The binder covers a patch of Peptidase M23 from Microbacteriaceae that is built from strands and their neighboring loops. The strands present a phenylalanine and several valines among serines and charged side chains, while the loops contribute tyrosines, arginines and a proline. The binder is a helical miniprotein of 80 residues. All structures and binding outcomes described here are computed predictions, and none comes from an experiment.

Target sequence: MAPRWRWPVRPPHTITRPFSPPATAYGPGHRGVDIAADPGADVLAPADGTVSFAGVVVDRPVVSIRHADGLVSSVEPVVPTVSAGERVSVGQVIGTVAAAPRHEPDGGVHLGARLHGEYVDPALLLASLRHAVLLPLDP

Starting binder sequence: GKTESEKKFKKMRKDFLKELKEGVKEVKSQKEIEEWKEGFRSHFPELAVLVEGAKDKKKGTQQIVDLFKEMNSILDKRLQ

In the starting model, binder helix 1 lies against target Tyr26, helix 2 runs from that loop across the strands, and helix 3 touches target Val58. Each mutant is built from the current lead, the best design so far, and compared with it.

The first mutant changes Arg41 to Pro and Val49 to Asp in helix 2. Arg41 forms salt bridges with target Asp59 and Glu76 but lies against the like-charged Arg60, while Val49 only grazes target Ser52 and Arg66. Predicted affinity rises, and both replacements are kept. Pro41 still rests on target Arg60, and Asp49 forms a salt bridge with target Arg114. Either the new ion pair or relief of repulsion could account for the gain.

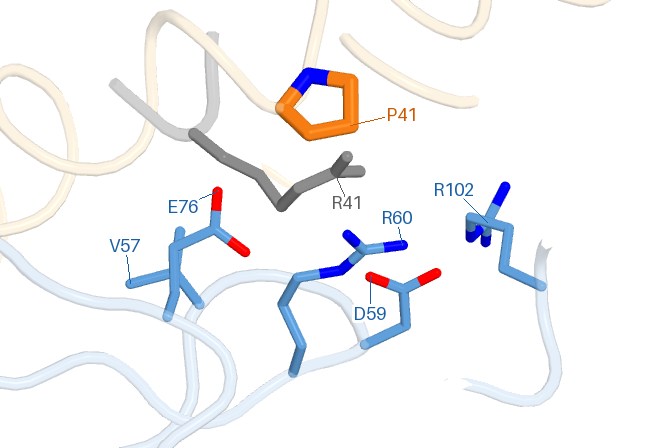
Arg41 to Pro near target Asp59, Arg60 and Glu76, with the old side chain in gray, the new one in orange and target residues in blue. The close-ups each come from a single predicted structure, whose polar contacts are dashed; a bond that most other predictions lack is treated as absent in the text.

Next come Glu19 to Met in helix 1 and Pro45 to Tyr in helix 2. Glu19 lies against target Tyr26 and hydrogen-bonds to its backbone and to Thr24; Pro45 touches target Ser74. The calculation disfavors the pair. Met19 keeps only the packing, while Tyr45 contacts target Val62, Ser74 and His110 and hydrogen-bonds to Glu76. The lost bonds to the loop may outweigh these additions, or tyrosine may fit poorly.

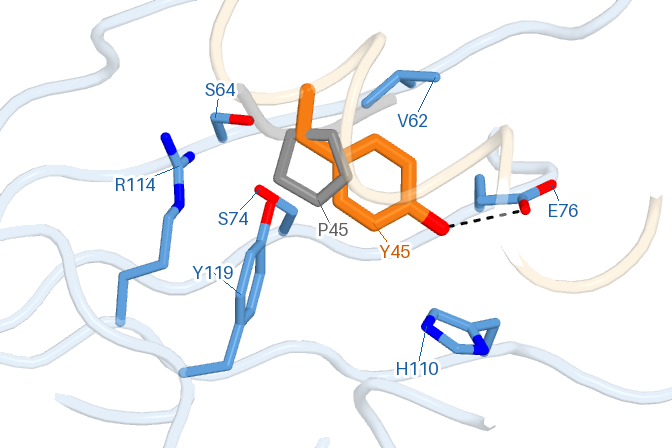
Pro45 to Tyr among target Val62, Ser74, Glu76 and His110.

Another mutant combines Asp15 to Val, Phe16 to Tyr and Glu19 to Val. All three original residues lie against target Tyr26. Predicted affinity falls sharply. No reliable bound arrangement emerges, so contacts cannot explain the loss, although valine cannot supply the side-chain hydrogen bonds of Glu19.

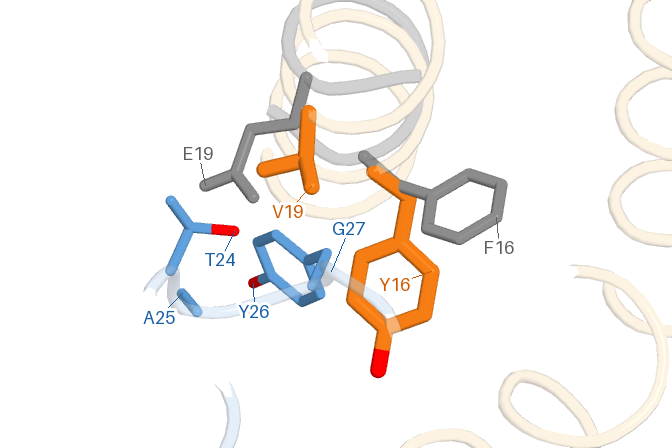
Glu19 to Val and Phe16 to Tyr beside target Thr24 and Tyr26, with the mutant superimposed on the earlier design's pose.

In helix 2, Glu46 to Leu is paired with Asp49 to Pro. Glu46 brushes target Arg114 and Tyr119, and Asp49 holds the salt bridge to Arg114. These replacements are predicted to destabilize the complex. Leu46 reaches target Tyr26, but Pro49 makes no lasting contact. Loss of the ion pair is a plausible cause, and proline may also strain the helix here.

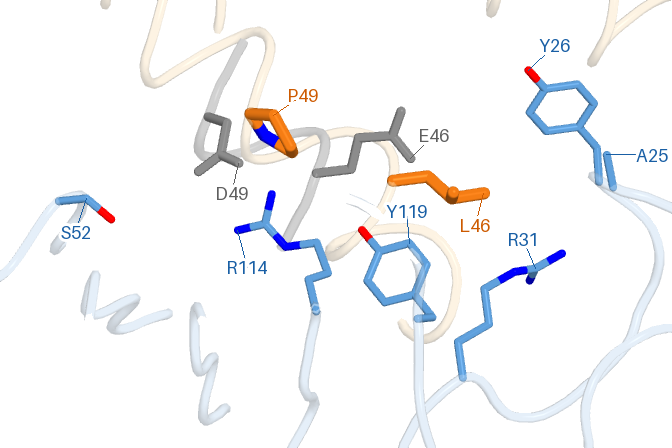
Glu46 to Leu and Asp49 to Pro near target Tyr26, Arg114 and Tyr119.

Asp15 to Ser and Phe16 to Ile again alter helix 1 residues that touch target Tyr26. The mutant is strongly disfavored by the calculation. It cannot be placed on the target with confidence, even with Glu19 intact. This suggests that the packing around the tyrosine is sensitive, without showing which replacement is responsible.

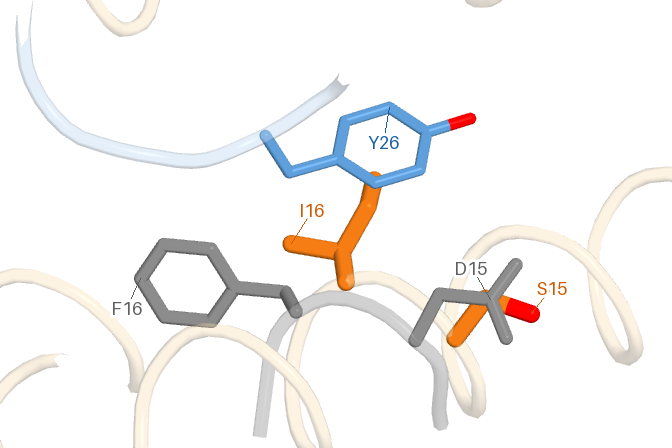
Phe16 to Ile and Asp15 to Ser beside target Tyr26.

A single replacement, Thr61 to Met, changes a helix 3 residue that has no persistent contact with the target. Predicted affinity rises greatly, and the mutant becomes the current lead. Met61 lies against target Phe53; elsewhere, binder Glu46 settles on target Arg114 and binder Asp49 gains a hydrogen bond to target Ser52. The long, flexible methionine probably covers aromatic surface that the short, polar threonine cannot reach.

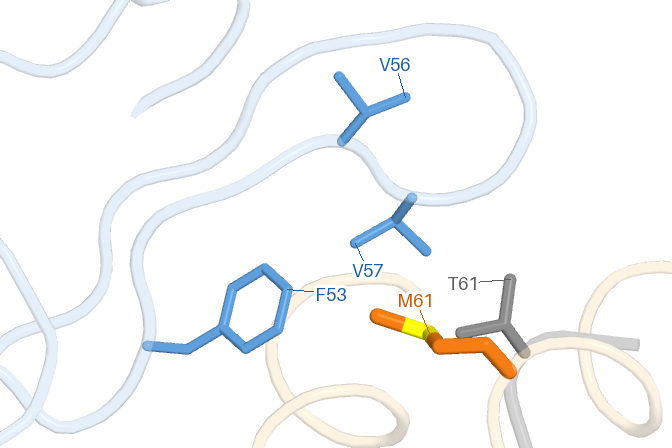
Thr61 to Met near target Phe53, Val56 and Val57.

The following mutant carries Trp36 to Leu and Asp49 to His in helix 2. Trp36 covers target Gly27 and Pro28, and Asp49 bonds to target Ser52 and Arg114. A large fall in predicted affinity results. The model offers no dependable pose to inspect, but removing both a broad ring and a negative charge could loosen separate parts of the interface at once.

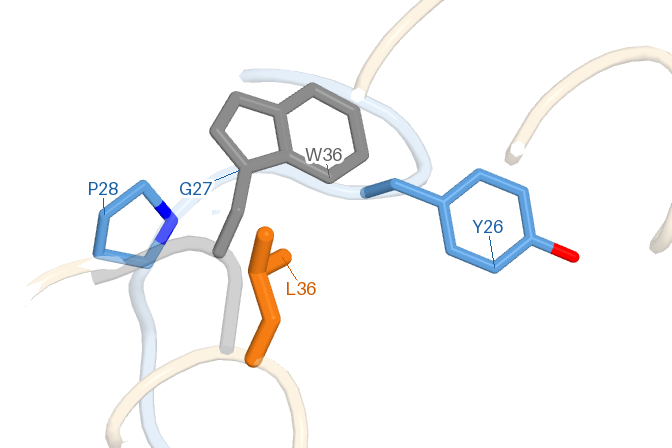
Trp36 to Leu beside target Tyr26, Gly27 and Pro28.

Phe16 to Met and Phe44 to Leu replace a helix 1 ring that touches target Tyr26 and a helix 2 ring that touches target Val57, Val58 and Arg60. Together they are predicted to stabilize the complex, and both are carried forward. The new side chains keep the same partners. Binder Ala48, Glu52 and Ile64 gain contacts with target Val57, Ala84 and Val58, respectively, although binder Phe68 leaves Val58 and binder Gly39 loses a backbone hydrogen bond to target Arg31. Slimmer hydrophobic side chains may let the helices settle more snugly on the strands.

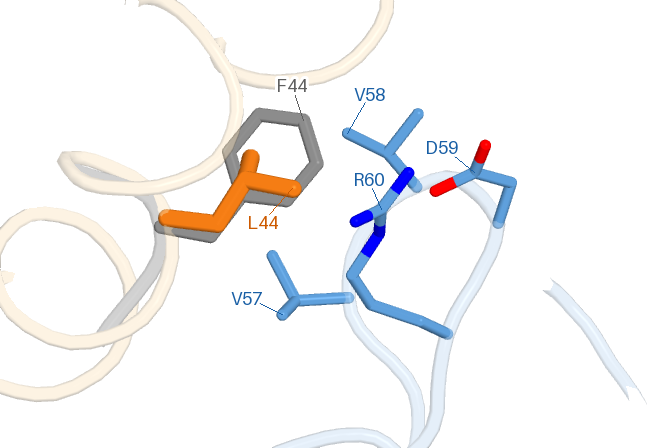
Phe44 to Leu near target Val57, Val58 and Arg60.

Glu19 to Ile, Glu35 to Asn and Pro45 to Val are then made together. Glu19 hydrogen-bonds to target Thr24 and the backbone of Tyr26 and Gly27, Glu35 in helix 2 skims target Pro28, and Pro45 sits on target Val62 and Ser74. Predicted affinity falls. Ile19 retains only packing on target Tyr26, Asn35 stays peripheral, and Val45 loses target Ser74. Binder His43 and Leu44 also lose contacts. As with Met19, the missing bonds to the loop are a likely contributor.

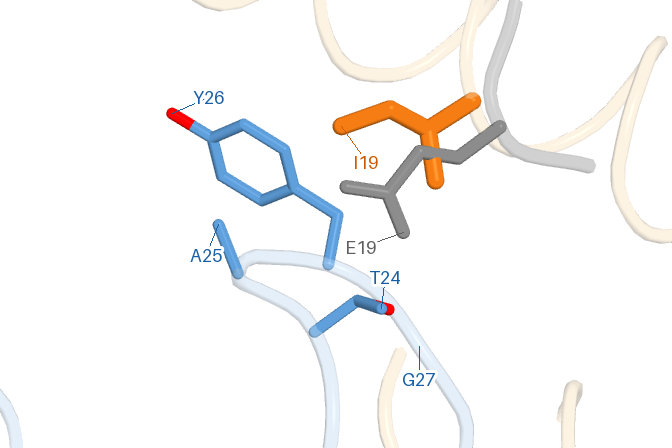
Glu19 to Ile beside target Thr24, Tyr26 and Gly27.

Asp15 to Ser now appears with His43 to Ser. Both original residues touch target Tyr26, and His43, in helix 2, also packs against and hydrogen-bonds to target Arg31. The complex is predicted to be greatly destabilized. Ser15 still meets the tyrosine, whereas Ser43 hardly reaches target Arg31 and Tyr119. The contacts point to the lost histidine ring, but Ser15 has now featured in two strongly disfavored mutants and may share the blame.

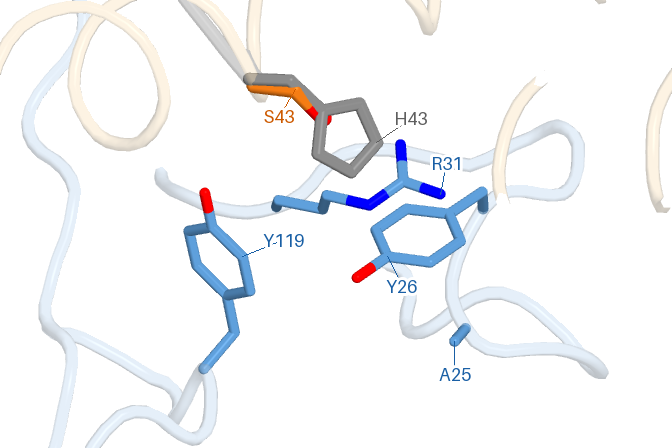
His43 to Ser among target Tyr26, Arg31 and Tyr119.

The next pair is Ser42 to Gln in helix 2 and Ile64 to Tyr in helix 3. Ser42 touches target Arg31 and bonds through its backbone to target Tyr119; Ile64 rests on target Val57 and Val58. The calculation strongly disfavors this mutant. Gln42 adds hydrogen bonds to target Gly29 and Arg31, but Tyr64 scarcely meets the valines, and binder Ala48, Asp49 and Glu52 all lose contacts. Extra hydrogen bonds apparently do not compensate for a poorer fit along the strands.

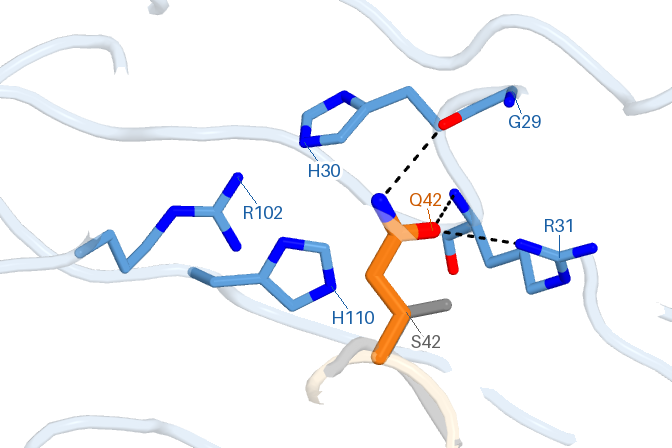
Ser42 to Gln near target Gly29, His30, Arg31 and His110.

Met16 to Ile and Glu19 to Leu change two neighbors of target Tyr26, the second of which also hydrogen-bonds to its loop. Predicted affinity falls below that of the current lead. Both new side chains touch the tyrosine, but the hydrogen bonds vanish. Hydrophobic contact seems a poor substitute at position 19, though the branched Ile16 may also contribute.

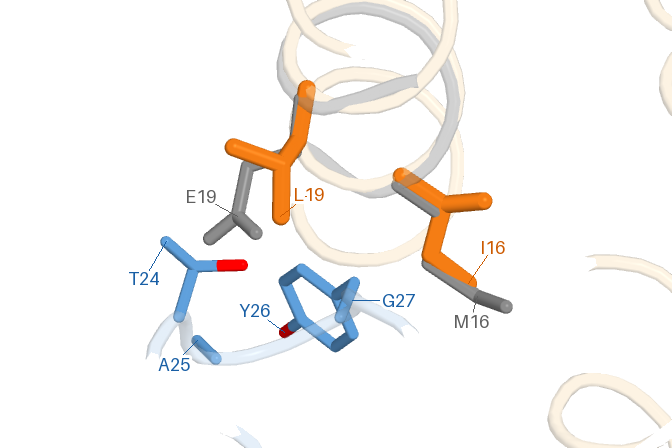
Glu19 to Leu and Met16 to Ile beside target Thr24, Tyr26 and Gly27.

Glu52 to Leu in helix 2 accompanies Val65 to Ala in helix 3. Glu52 contacts target Phe53 and Ala84, and Val65 contacts target Val58. The combination is predicted to destabilize the complex. Leu52 keeps only the phenylalanine, Ala65 barely reaches the valine, and binder Asp49 loses its hydrogen bonds to target Ser52 and Ser64. Thinner packing and the loosened aspartate are both possible causes.

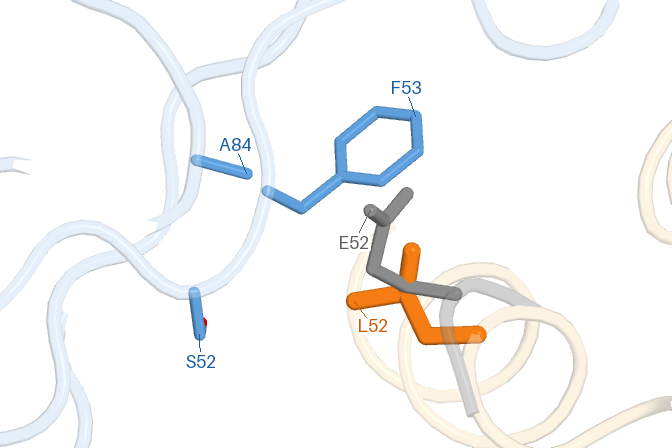
Binder Glu52 to Leu near target Ser52, Phe53 and Ala84.

Pro41 to Asp and Val65 to Ile alter residues that lie against target Arg60 and Val58, respectively. Predicted affinity is essentially unchanged, so the current lead stands. Both contacts persist, and Asp41 adds a salt bridge to the arginine. Any benefit may be offset elsewhere: binder Glu38 approaches the like-charged target Glu104, and binder Ser42 and Ile64 lose contacts.

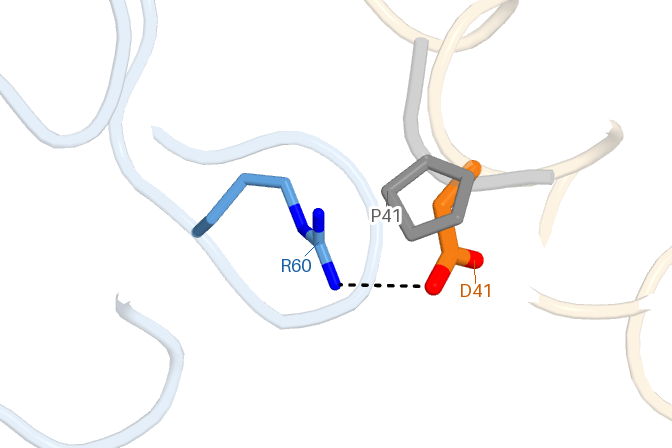
Pro41 to Asp beside target Arg60.

Trp36 to Ile, made alone, replaces the ring lying over target Gly27 and Pro28. Predicted affinity falls steeply. The binder adopts a different pose, in which Ile36 touches target Tyr26 and Gly27. Glycine leaves its backbone exposed, and a flat indole probably covers this stretch better than a small aliphatic group can, an interpretation that also fits the earlier Leu36 mutant.

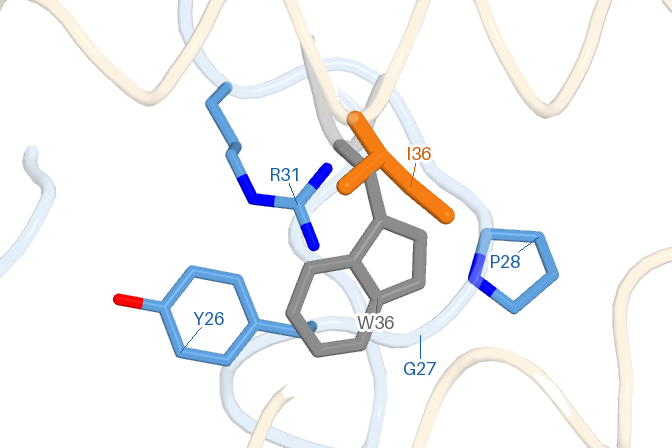
Trp36 to Ile near target Tyr26, Gly27 and Pro28, with the old binder superimposed on the new pose.

Three helix 2 replacements follow: Phe40 to Leu, Pro41 to Asn and Glu52 to Met. Phe40 has no stable target contact, Pro41 touches target Arg60, and Glu52 touches target Phe53 and Ala84. The mutant is favored by the calculation and becomes the current lead. Leu40 grazes target Tyr26, Asn41 stays on the arginine, and Met52 lies against the phenylalanine. Binder Gly39 and His43 gain hydrogen bonds to target Arg31 and Ala25, respectively, while binder Ser42 and Ile64 lose contacts. These mixed changes do not single out a cause.

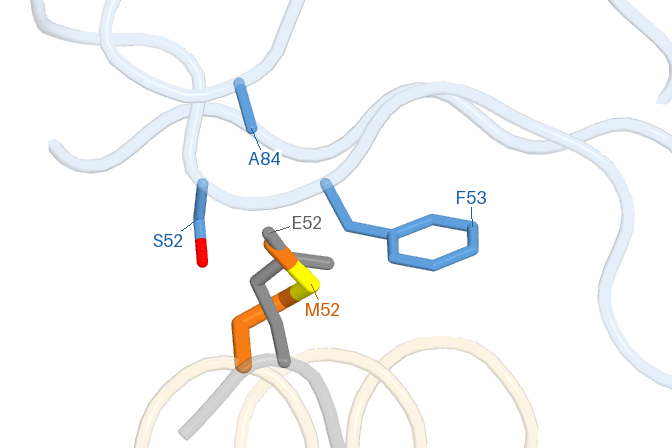
Binder Glu52 to Met near target Ser52, Phe53 and Ala84.

Ser5 to Gly in helix 1 and Met71 to Leu in helix 3 affect residues with no sustained target contact. The calculation shows no clear preference, and neither is kept. The new residues also stay off the interface, which probably explains the indifference.

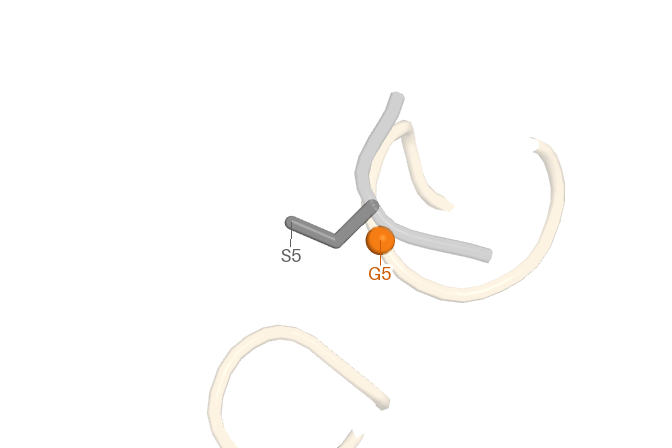
Ser5 to Gly, with no target residue near enough to be shown.

The best design overall differs from the start by Phe16 to Met, Phe40 to Leu, Arg41 to Asn, Phe44 to Leu, Val49 to Asp, Glu52 to Met and Thr61 to Met. Its predicted affinity is far higher than that of the start, and its interface is modelled with confidence.

Final binder sequence: GKTESEKKFKKMRKDMLKELKEGVKEVKSQKEIEEWKEGLNSHLPELADLVMGAKDKKKGMQQIVDLFKEMNSILDKRLQ

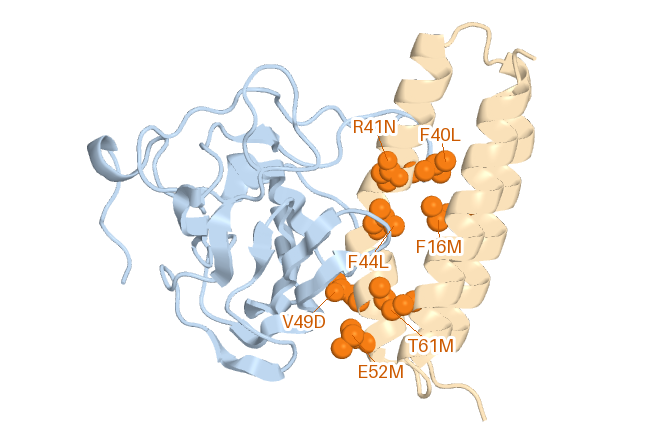
The final complex, with the target in pale blue, the binder in pale orange and side chains that differ from the start as orange spheres.

On the target's strands, the predictions favor flexible or medium-sized hydrophobic side chains over Phe53, Val57 and the adjoining Val58. Binder Met61 has the clearest support, because it was introduced alone; Leu44, Met52, Ile64 and Val65 extend the patch, on evidence from combined replacements. Nearby, the favored designs place an aspartate at binder position 49 to meet target Arg114, Ser52 and Ser64, keep Pro45, and set a small neutral residue at position 41 against target Arg60.

On the target loop from Thr24 to Arg31, the predictions favor the broad ring of binder Trp36, whose role is also isolated by a single replacement. Combined replacements further support Glu19 and His43 as hydrogen-bonding partners, with Asp15 and Met16 against target Tyr26. The calculations argue against shrinking binder residues 36 or 43, making position 19 hydrophobic, removing the charge at 49, or putting a bulky ring at 64, even when the same mutant gains contacts elsewhere.